# Mutating a minibinder against a DUF86 domain-containing protein

Our target was an Actinomycetota DUF86 domain-containing protein: MSRTDDLRLRDILESIDAVNRADALLRAHPQDAEVEQVALDAIHYRVFTIGEAVKGLSPDLRDAHHEVPWSDIARMRDLIGHHYYKLDPQIVRATIGDPIARLRAACAAILAERSEPEDETGFLLSDPVNAKRLLASIERLEAHGEPKPERSD

We started from this 69-residue minibinder: MSAEEFWNSPEGKEFKARILAYLRESGRFTPEEVAEVIRSLKALLEIQIKWGMTPEELFERVRRALAEQ

Modelled complex:
């Protein structure tokens, strides 16, 4: 059922946006232990939520978008023990944040493809080659925390 | 390079040793918890490599974060 997949994809995007908000709090308050604890707890919970939503995606959707390591992402919640979140917040962010950003770009592109089948954008995204090229462009802009750290010198 | 190859390389062994030292010196982790953290870190490295980050990128980010404490 494609409607269930759409709901799951929206749940993933919402949870990733919550992770990004928690990450922004960590960056804004690097010396505030209470903010760090709250933000890390939120990230921990949202990684769990993302994993459950990914497990709920249909095999057809996952096969159609095999460029995303769905099973590894779903396993991330199971593989990361509870005590990992006791590490320095920068380590947690550095190790979890990049997979999350890449997942966000992929899920957004999939939803866009599924909601615009009749216009020019839907045509471009319905071709797997074009979708991969677009995802790569989006991912490059988002995946490394800052839009252009190396290019700015 | 695979996650297993990196983990067994001289750079990966040094990285693991630094994480182990950090965990032991912190006093916040039992030996069982240390093992859990190491397994988690290895699993995350594997995911990141499959998605195109080099092991060296992850190692450098973690090393920098450890040095900033």
């Amino acid at each position: 059922m494609s409607r269930t997949d759409d709901l799951r994809l929206r749940d993933i995007l919402e949870s990733i946006d919550a992770v990004n908000r928690a990450d922004a709090l960590l960056r804004a308050h690097p010396q505030d232990a209470e903010v760090e604890q709250v933000a890390l707890d939120a990230i921990h919970y949202r990684v769990f939520t993302i994993g459950e939503a990914v497990k709920g995606l249909s095999p057809d959707l996952r096969d159609a978008h095999h460029e995303v390591p769905w099973s590894d992402i779903a396993r991330m919640r199971d593989l990361i023990g509870h005590h990992y979140y006791k590490l320095d917040p920068q380590i947690v962010r550095a190790t979890i944040g990049d997979p999350i950003a890449r997942l966000r770009a992929a899920c957004a592109a999939i939803l866009a493809e599924r909601s615009e089948p009749e216009d020019e954008t839907g045509f471009l995204l319905s071709d797997p080659v074009n979708a991969k090229r677009l995802l790569a462009s989006i991912e490059r802009l988002e995946a490394h925390g800052e839009p252009k750290p190396e290019r700015s010198d | 390079m695979s996650a297993e190859e990196f983990w067994n390389s001289p750079e990966g062994k040094e990285f693991k040793a630094r994480i182990l030292a950090y965990l032991r010196e912190s006093g916040r982790f039992t030996p069982e918890e240390v093992a859990e953290v190491i397994r988690s870190l290895k699993a995350l490295l594997e995911i990141q490599i499959k998605w195109g980050m080099t092991p060296e990128e992850l190692f450098e980010r973690v090393r920098r974060a450890l040095a900033e404490q």

The site was mostly helical. The target offered nonpolar side chains such as M76, L79, I80 and I91, a loop carrying L87 and D88, and charges including D72 and D98. The binder met it mainly with helices 3 and 4.

All structures and binding effects here were computed, and only experiments could confirm them. Each candidate was built on the best design so far, the working design, and compared with it. Mutated positions belong to the binder, and the residues they touch belong to the target.

## 1. Positions 47 and 58

We began with I to R at position 47 and L to K at position 58. I47 lay against D72, M76 and P99, and L58 against T95.

Predicted binding was reduced, with no reliable placement on the target. Putting charges into two hydrophobic contacts may have been costly, though either mutation could have been responsible.

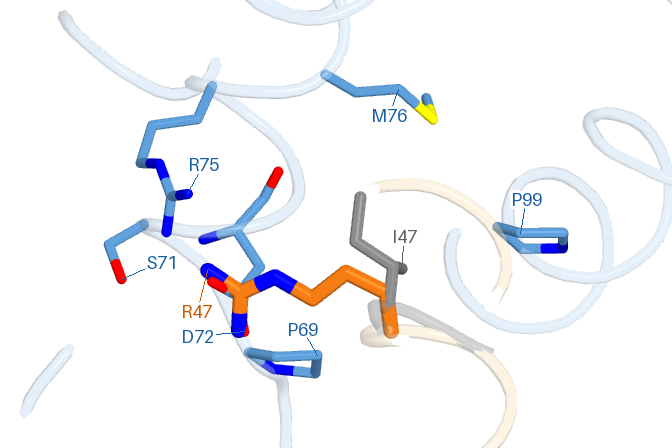
I to R at position 47, overlaid on the earlier pose near D72, M76 and P99, with the old side chain gray, the new one orange and target residues blue. Each close-up shows one of several predicted models, with close polar atoms joined by dashes; the text follows the consensus of the predictions, so the two can differ.

## 2. Positions 43, 51 and 69

Next came A to G at position 43, W to M at position 51 and Q to N at position 69. A43 touched L79, and Q69 hydrogen-bonded to D88. W51 rested against V68, P69, I73, R102 and L103, with a backbone hydrogen bond to R102.

Predicted affinity rose, and this became the working design. M51 kept most of those neighbors and added P99, while G43 only brushed L79 and N69 grazed Q90. Flexible methionine may have fitted better than a rigid ring, but no mutation could be credited alone.

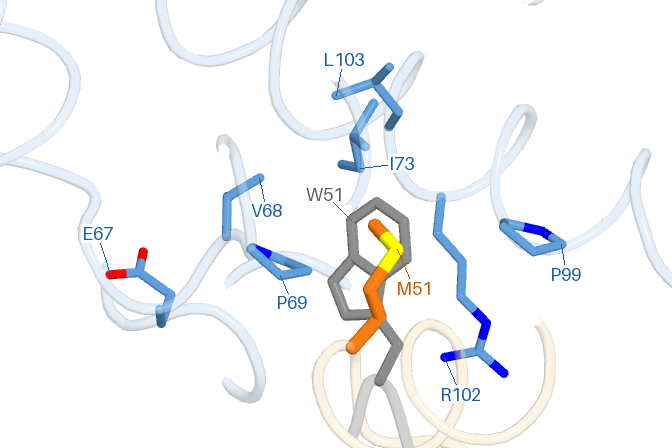
W to M at position 51, among the target's P69, I73, P99, R102 and L103.

## 3. Position 29

This candidate carried F to L at position 29, a loop residue lying against K86 and L87.

The mutation was predicted to weaken binding, and the complex became uncertain. Leucine is also hydrophobic, so the ring's broad, flat face may have been what mattered.

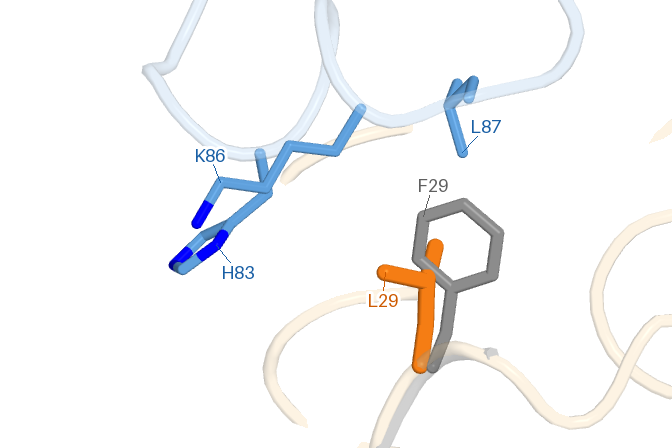
F to L at position 29, beside the target's H83, K86 and L87.

## 4. Position 28

Next door we tried R to K at position 28, whose arginine hydrogen-bonded with K86 through backbone atoms.

Predicted binding was essentially unchanged, so R28 stayed. K28 kept a backbone hydrogen bond to K86 and formed a salt bridge with D88, while the binder's M51 lost I73. Either positive side chain seemed acceptable.

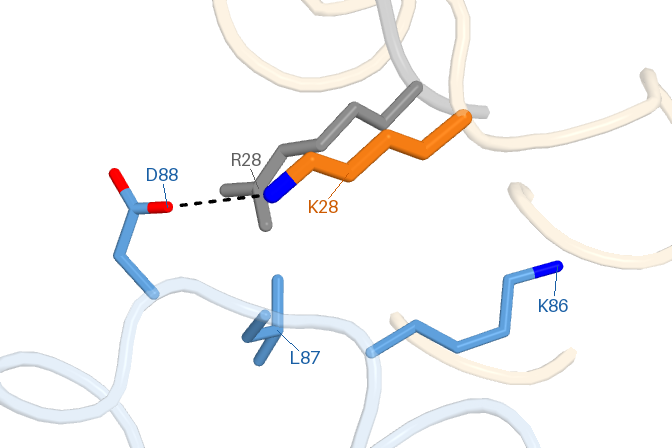
R to K at position 28, near the target's K86, L87 and D88.

## 5. Positions 48 and 69

Here we paired Q to N at position 48 with N to Q at position 69, restoring the original last residue. Q48 hydrogen-bonded to the T95 backbone and touched P99; N69 grazed Q90.

The pair was predicted to boost binding and was carried forward. N48 kept the same contacts with a shorter side chain, Q69 just reached D88, and the binder's L41 and L44 lost packing against T95. These contacts did not explain the gain.

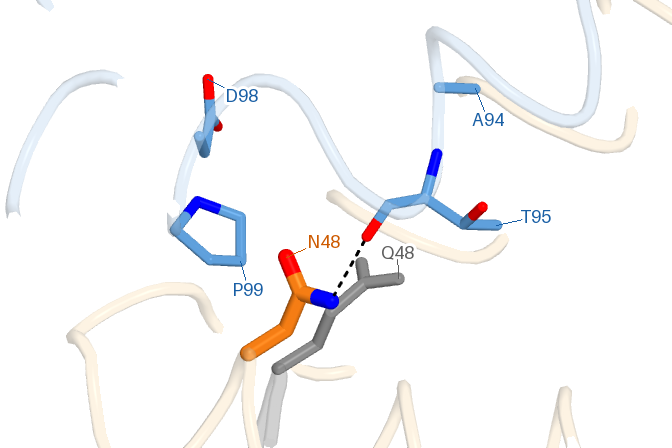
Q to N at position 48, beside the target's T95 and P99.

## 6. Position 41

We then made L to H at position 41 in helix 3, where leucine had only faint contact with Y84 and T95.

Predicted binding was improved, giving a new working design. H41 nestled against L87, D88 and I91 and hydrogen-bonded to the D88 backbone. The pose shifted too: the binder's F29 gained D88 and its L44 gained L79 and T95, while its Y22 lost contacts. A ring that can both pack and hydrogen-bond probably suited this partly polar loop.

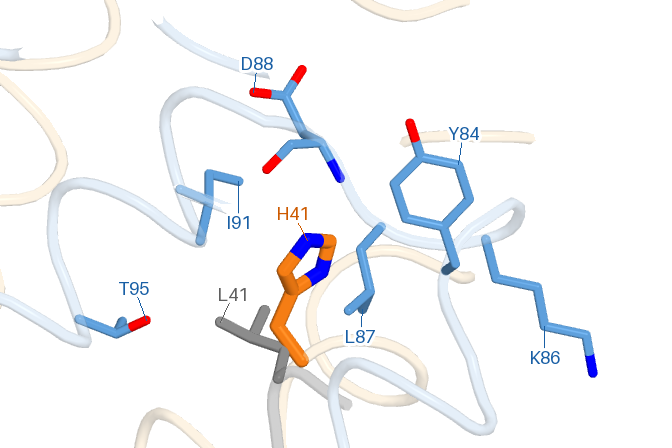
L to H at position 41, near the target's L87, D88 and I91.

## 7. Position 61

In helix 4 we tested R to W at position 61. Arginine only skimmed A94 and D98.

Predicted affinity fell sharply, and no dependable complex emerged. Despite its light contact, arginine may have supplied useful charge near D98, or the bulky ring may have fitted poorly.

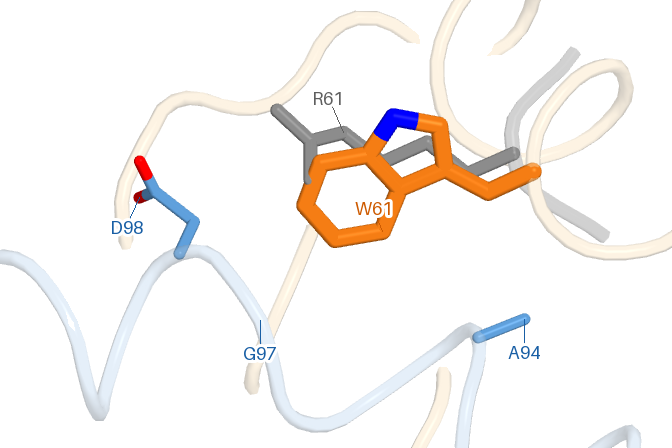
R to W at position 61, near the target's A94, G97 and D98.

## 8. Positions 41, 48 and 62

This candidate combined H to G at position 41, N to A at position 48 and V to M at position 62. H41 and N48 hydrogen-bonded to the backbones of D88 and T95, respectively, and V62 brushed I91 and A94.

Predicted binding was greatly reduced, and the binder's placement was unclear. Removing both polar side chains was a plausible cause, although the larger M62 could have contributed.

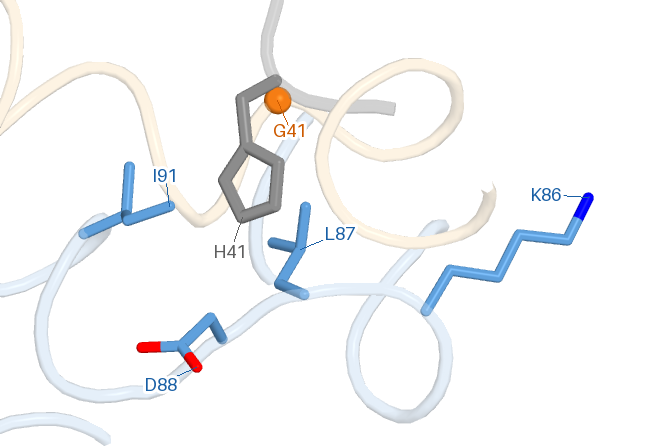
H to G at position 41, overlaid on the earlier pose near the target's L87, D88 and I91.

## 9. Positions 41, 43 and 53

Now we made H to W at position 41, G to F at position 43 and M to R at position 53. H41 sat against L87, D88 and I91, G43 lay just within reach of R75 and L79, and M53 touched D98.

Together they were predicted to weaken binding severely, leaving no trustworthy pose. Two large rings may have crowded helix 3 off the target, but the individual effects were unresolved.

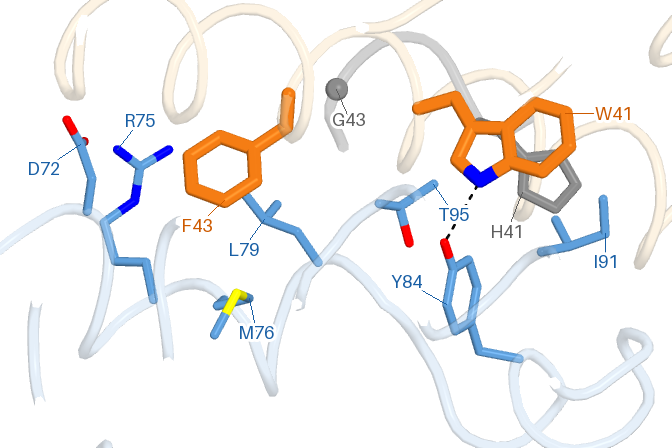
H to W at position 41 and G to F at position 43, with the target's R75, L79, Y84 and I91.

## 10. Position 41

What about H to Q at position 41 alone? Histidine contacted L87, D88 and I91 and bonded to the D88 backbone.

Predicted affinity fell a long way. Q41 kept the hydrogen bond and still touched L87 and I91, but no longer packed against D88. The bond alone was apparently insufficient, suggesting that histidine's shape mattered too.

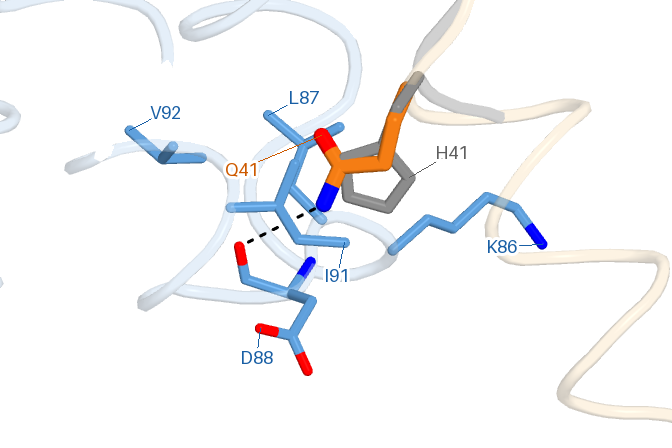
H to Q at position 41, beside the target's L87, D88 and I91.

## 11. Position 68

Near the binder's end we tried E to M at position 68, where glutamate formed salt bridges with R27 and R93.

This left predicted binding about the same, and E68 stayed. M68 lay against both arginines, so packing may have compensated, or these peripheral salt bridges may have contributed little.

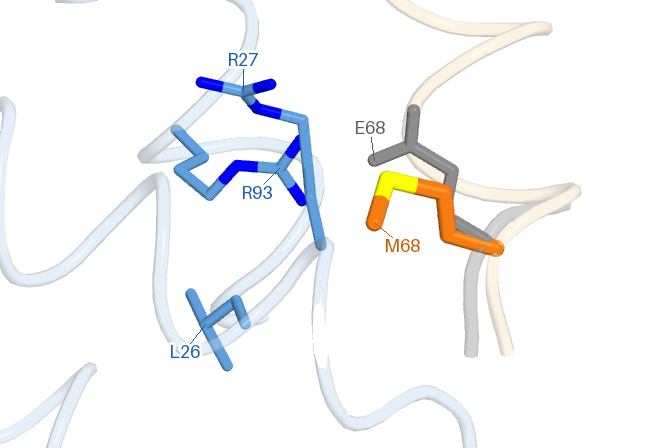
E to M at position 68, near the target's R27 and R93.

## 12. Position 61

We returned to helix 4 with R to Y at position 61, replacing the arginine that lightly touched A94 and D98.

Tyrosine was predicted to diminish binding greatly. It grazed A94 and no longer reached D98. Together with the tryptophan result, this suggested a preference for a flexible, positive side chain near that aspartate.

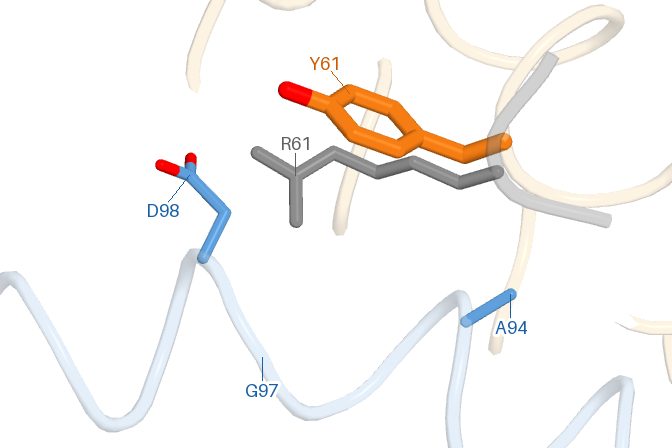
R to Y at position 61, near the target's A94, G97 and D98.

## 13. Positions 40 and 69

Next were S to F at position 40 and Q to K at position 69. S40 scarcely met K86 and L87, and Q69 rested on Q90.

Predicted binding was much reduced. F40 lay against L79, H83 and L87, and K69 kept Q90. The binder's Y22 gained contacts, but its R28, F29 and H41 all lost interactions with D88. The new packing may have come at the expense of a more valuable fit around that residue.

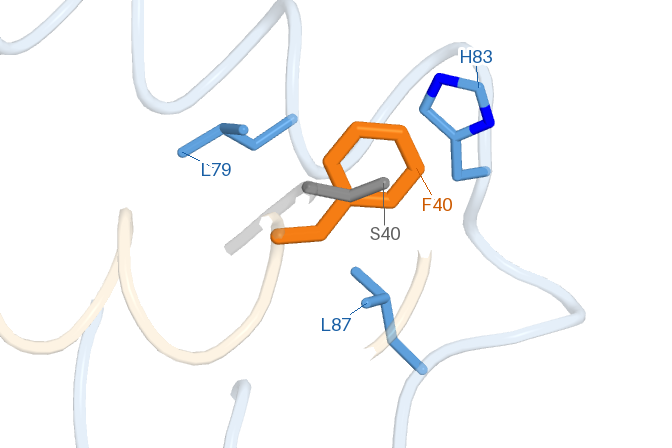
S to F at position 40, with the old binder overlaid on the new pose near the target's L79, H83 and L87.

## 14. Positions 44, 51 and 65

This candidate brought L to F at position 44, M to K at position 51 and A to D at position 65. L44 sat among M76, L79, I80 and T95; M51 met P69, D72, P99 and R102; A65 touched Q90.

Predicted affinity fell steeply, without a credible bound arrangement. Extra bulk at 44 or new charges at the other contacts could each have been responsible.

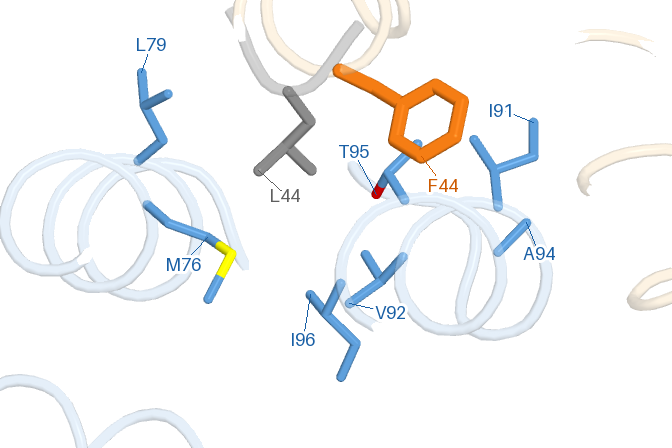
L to F at position 44, overlaid on the earlier pose near the target's M76, L79 and T95.

## 15. Positions 40, 43 and 44

Along helix 3 we made S to L at position 40, G to A at position 43 and L to K at position 44. S40 brushed K86 and L87, G43 brushed R75 and L79, and L44 occupied the patch around M76 and I80.

The combination was predicted to weaken binding markedly, and the pose was uncertain. Lysine in a hydrophobic patch was the likeliest suspect, though it was not tested alone.

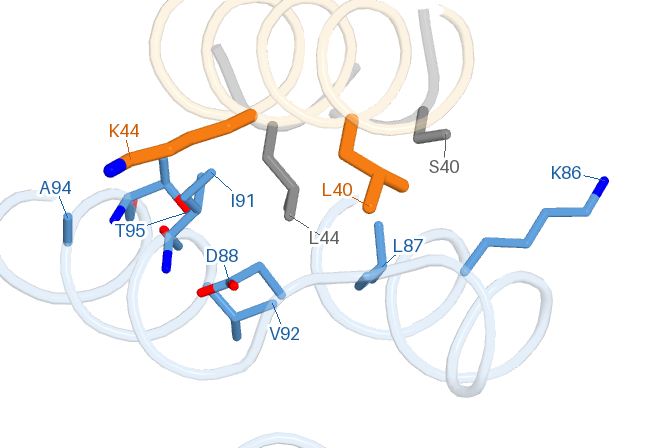
L to K at position 44 and S to L at position 40, overlaid on the earlier pose near the target's L87, I91 and T95.

## 16. Position 44

Here the only mutation was L to I at position 44, the residue contacting M76, L79, I80 and T95.

Predicted binding was sharply reduced. I44 lost L79, and the binder's I47 traded R75 for D72 and P99. A new salt bridge from the binder's R61 to D98 did not compensate. Isoleucine branches closer to the backbone, so shape probably mattered as well as hydrophobicity.

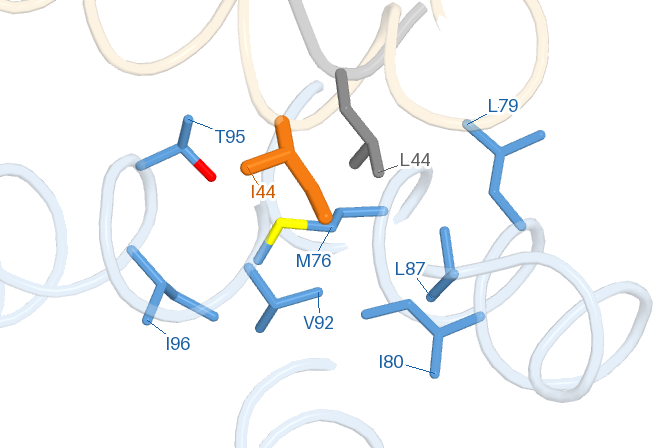
L to I at position 44, among the target's M76, L79, I80 and T95.

## 17. Positions 47 and 48

We also paired I to N at position 47 with N to W at position 48. I47 lay against R75 and M76, while N48 touched T95 and P99 and bonded to the T95 backbone.

Predicted affinity fell heavily, with no convincing complex. Losing a hydrophobic contact and replacing a compact amide with a large ring may both have hurt.

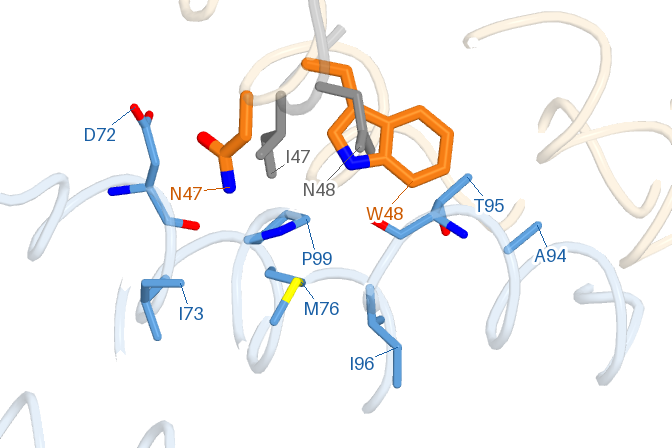
I to N at position 47 and N to W at position 48, overlaid on the earlier pose near the target's M76, T95 and P99.

## What this target wants

Candidate 6 was the best overall: MSAEEFWNSPEGKEFKARILAYLRESGRFTPEEVAEVIRSHKGLLEINIKMGMTPEELFERVRRALAEQ

It carried H41, G43, N48 and M51. Its interface was modelled with confidence, and its predicted binding was far better than the starting design's.

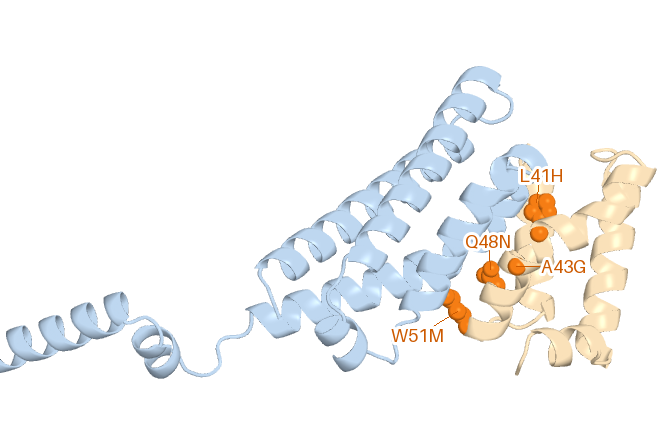
The final complex, with the target pale blue, the binder pale orange and side chains that differ from the start as orange spheres.

The predictions favored histidine at binder position 41, against the target's L87, D88 and I91, and leucine at 44, against M76, L79, I80 and T95. Even similar replacements, glutamine at 41 or isoleucine at 44, carried large predicted losses. The predictions also favored phenylalanine over leucine at 29, and arginine over aromatic rings at 61, near the target's D98.

Evidence from combined mutations was less certain. It pointed to small residues at binder positions 40 and 43, isoleucine at 47 against the target's M76, asparagine at 48 bonding to the T95 backbone, and methionine at 51 between P69, P99 and R102. Position 28 tolerated lysine, and 68 tolerated methionine.

Overall, the predictions favored preserving the close fit of helix 3 while avoiding extra bulk along it, charges in its hydrophobic contacts, and loss of its hold around the target's D88.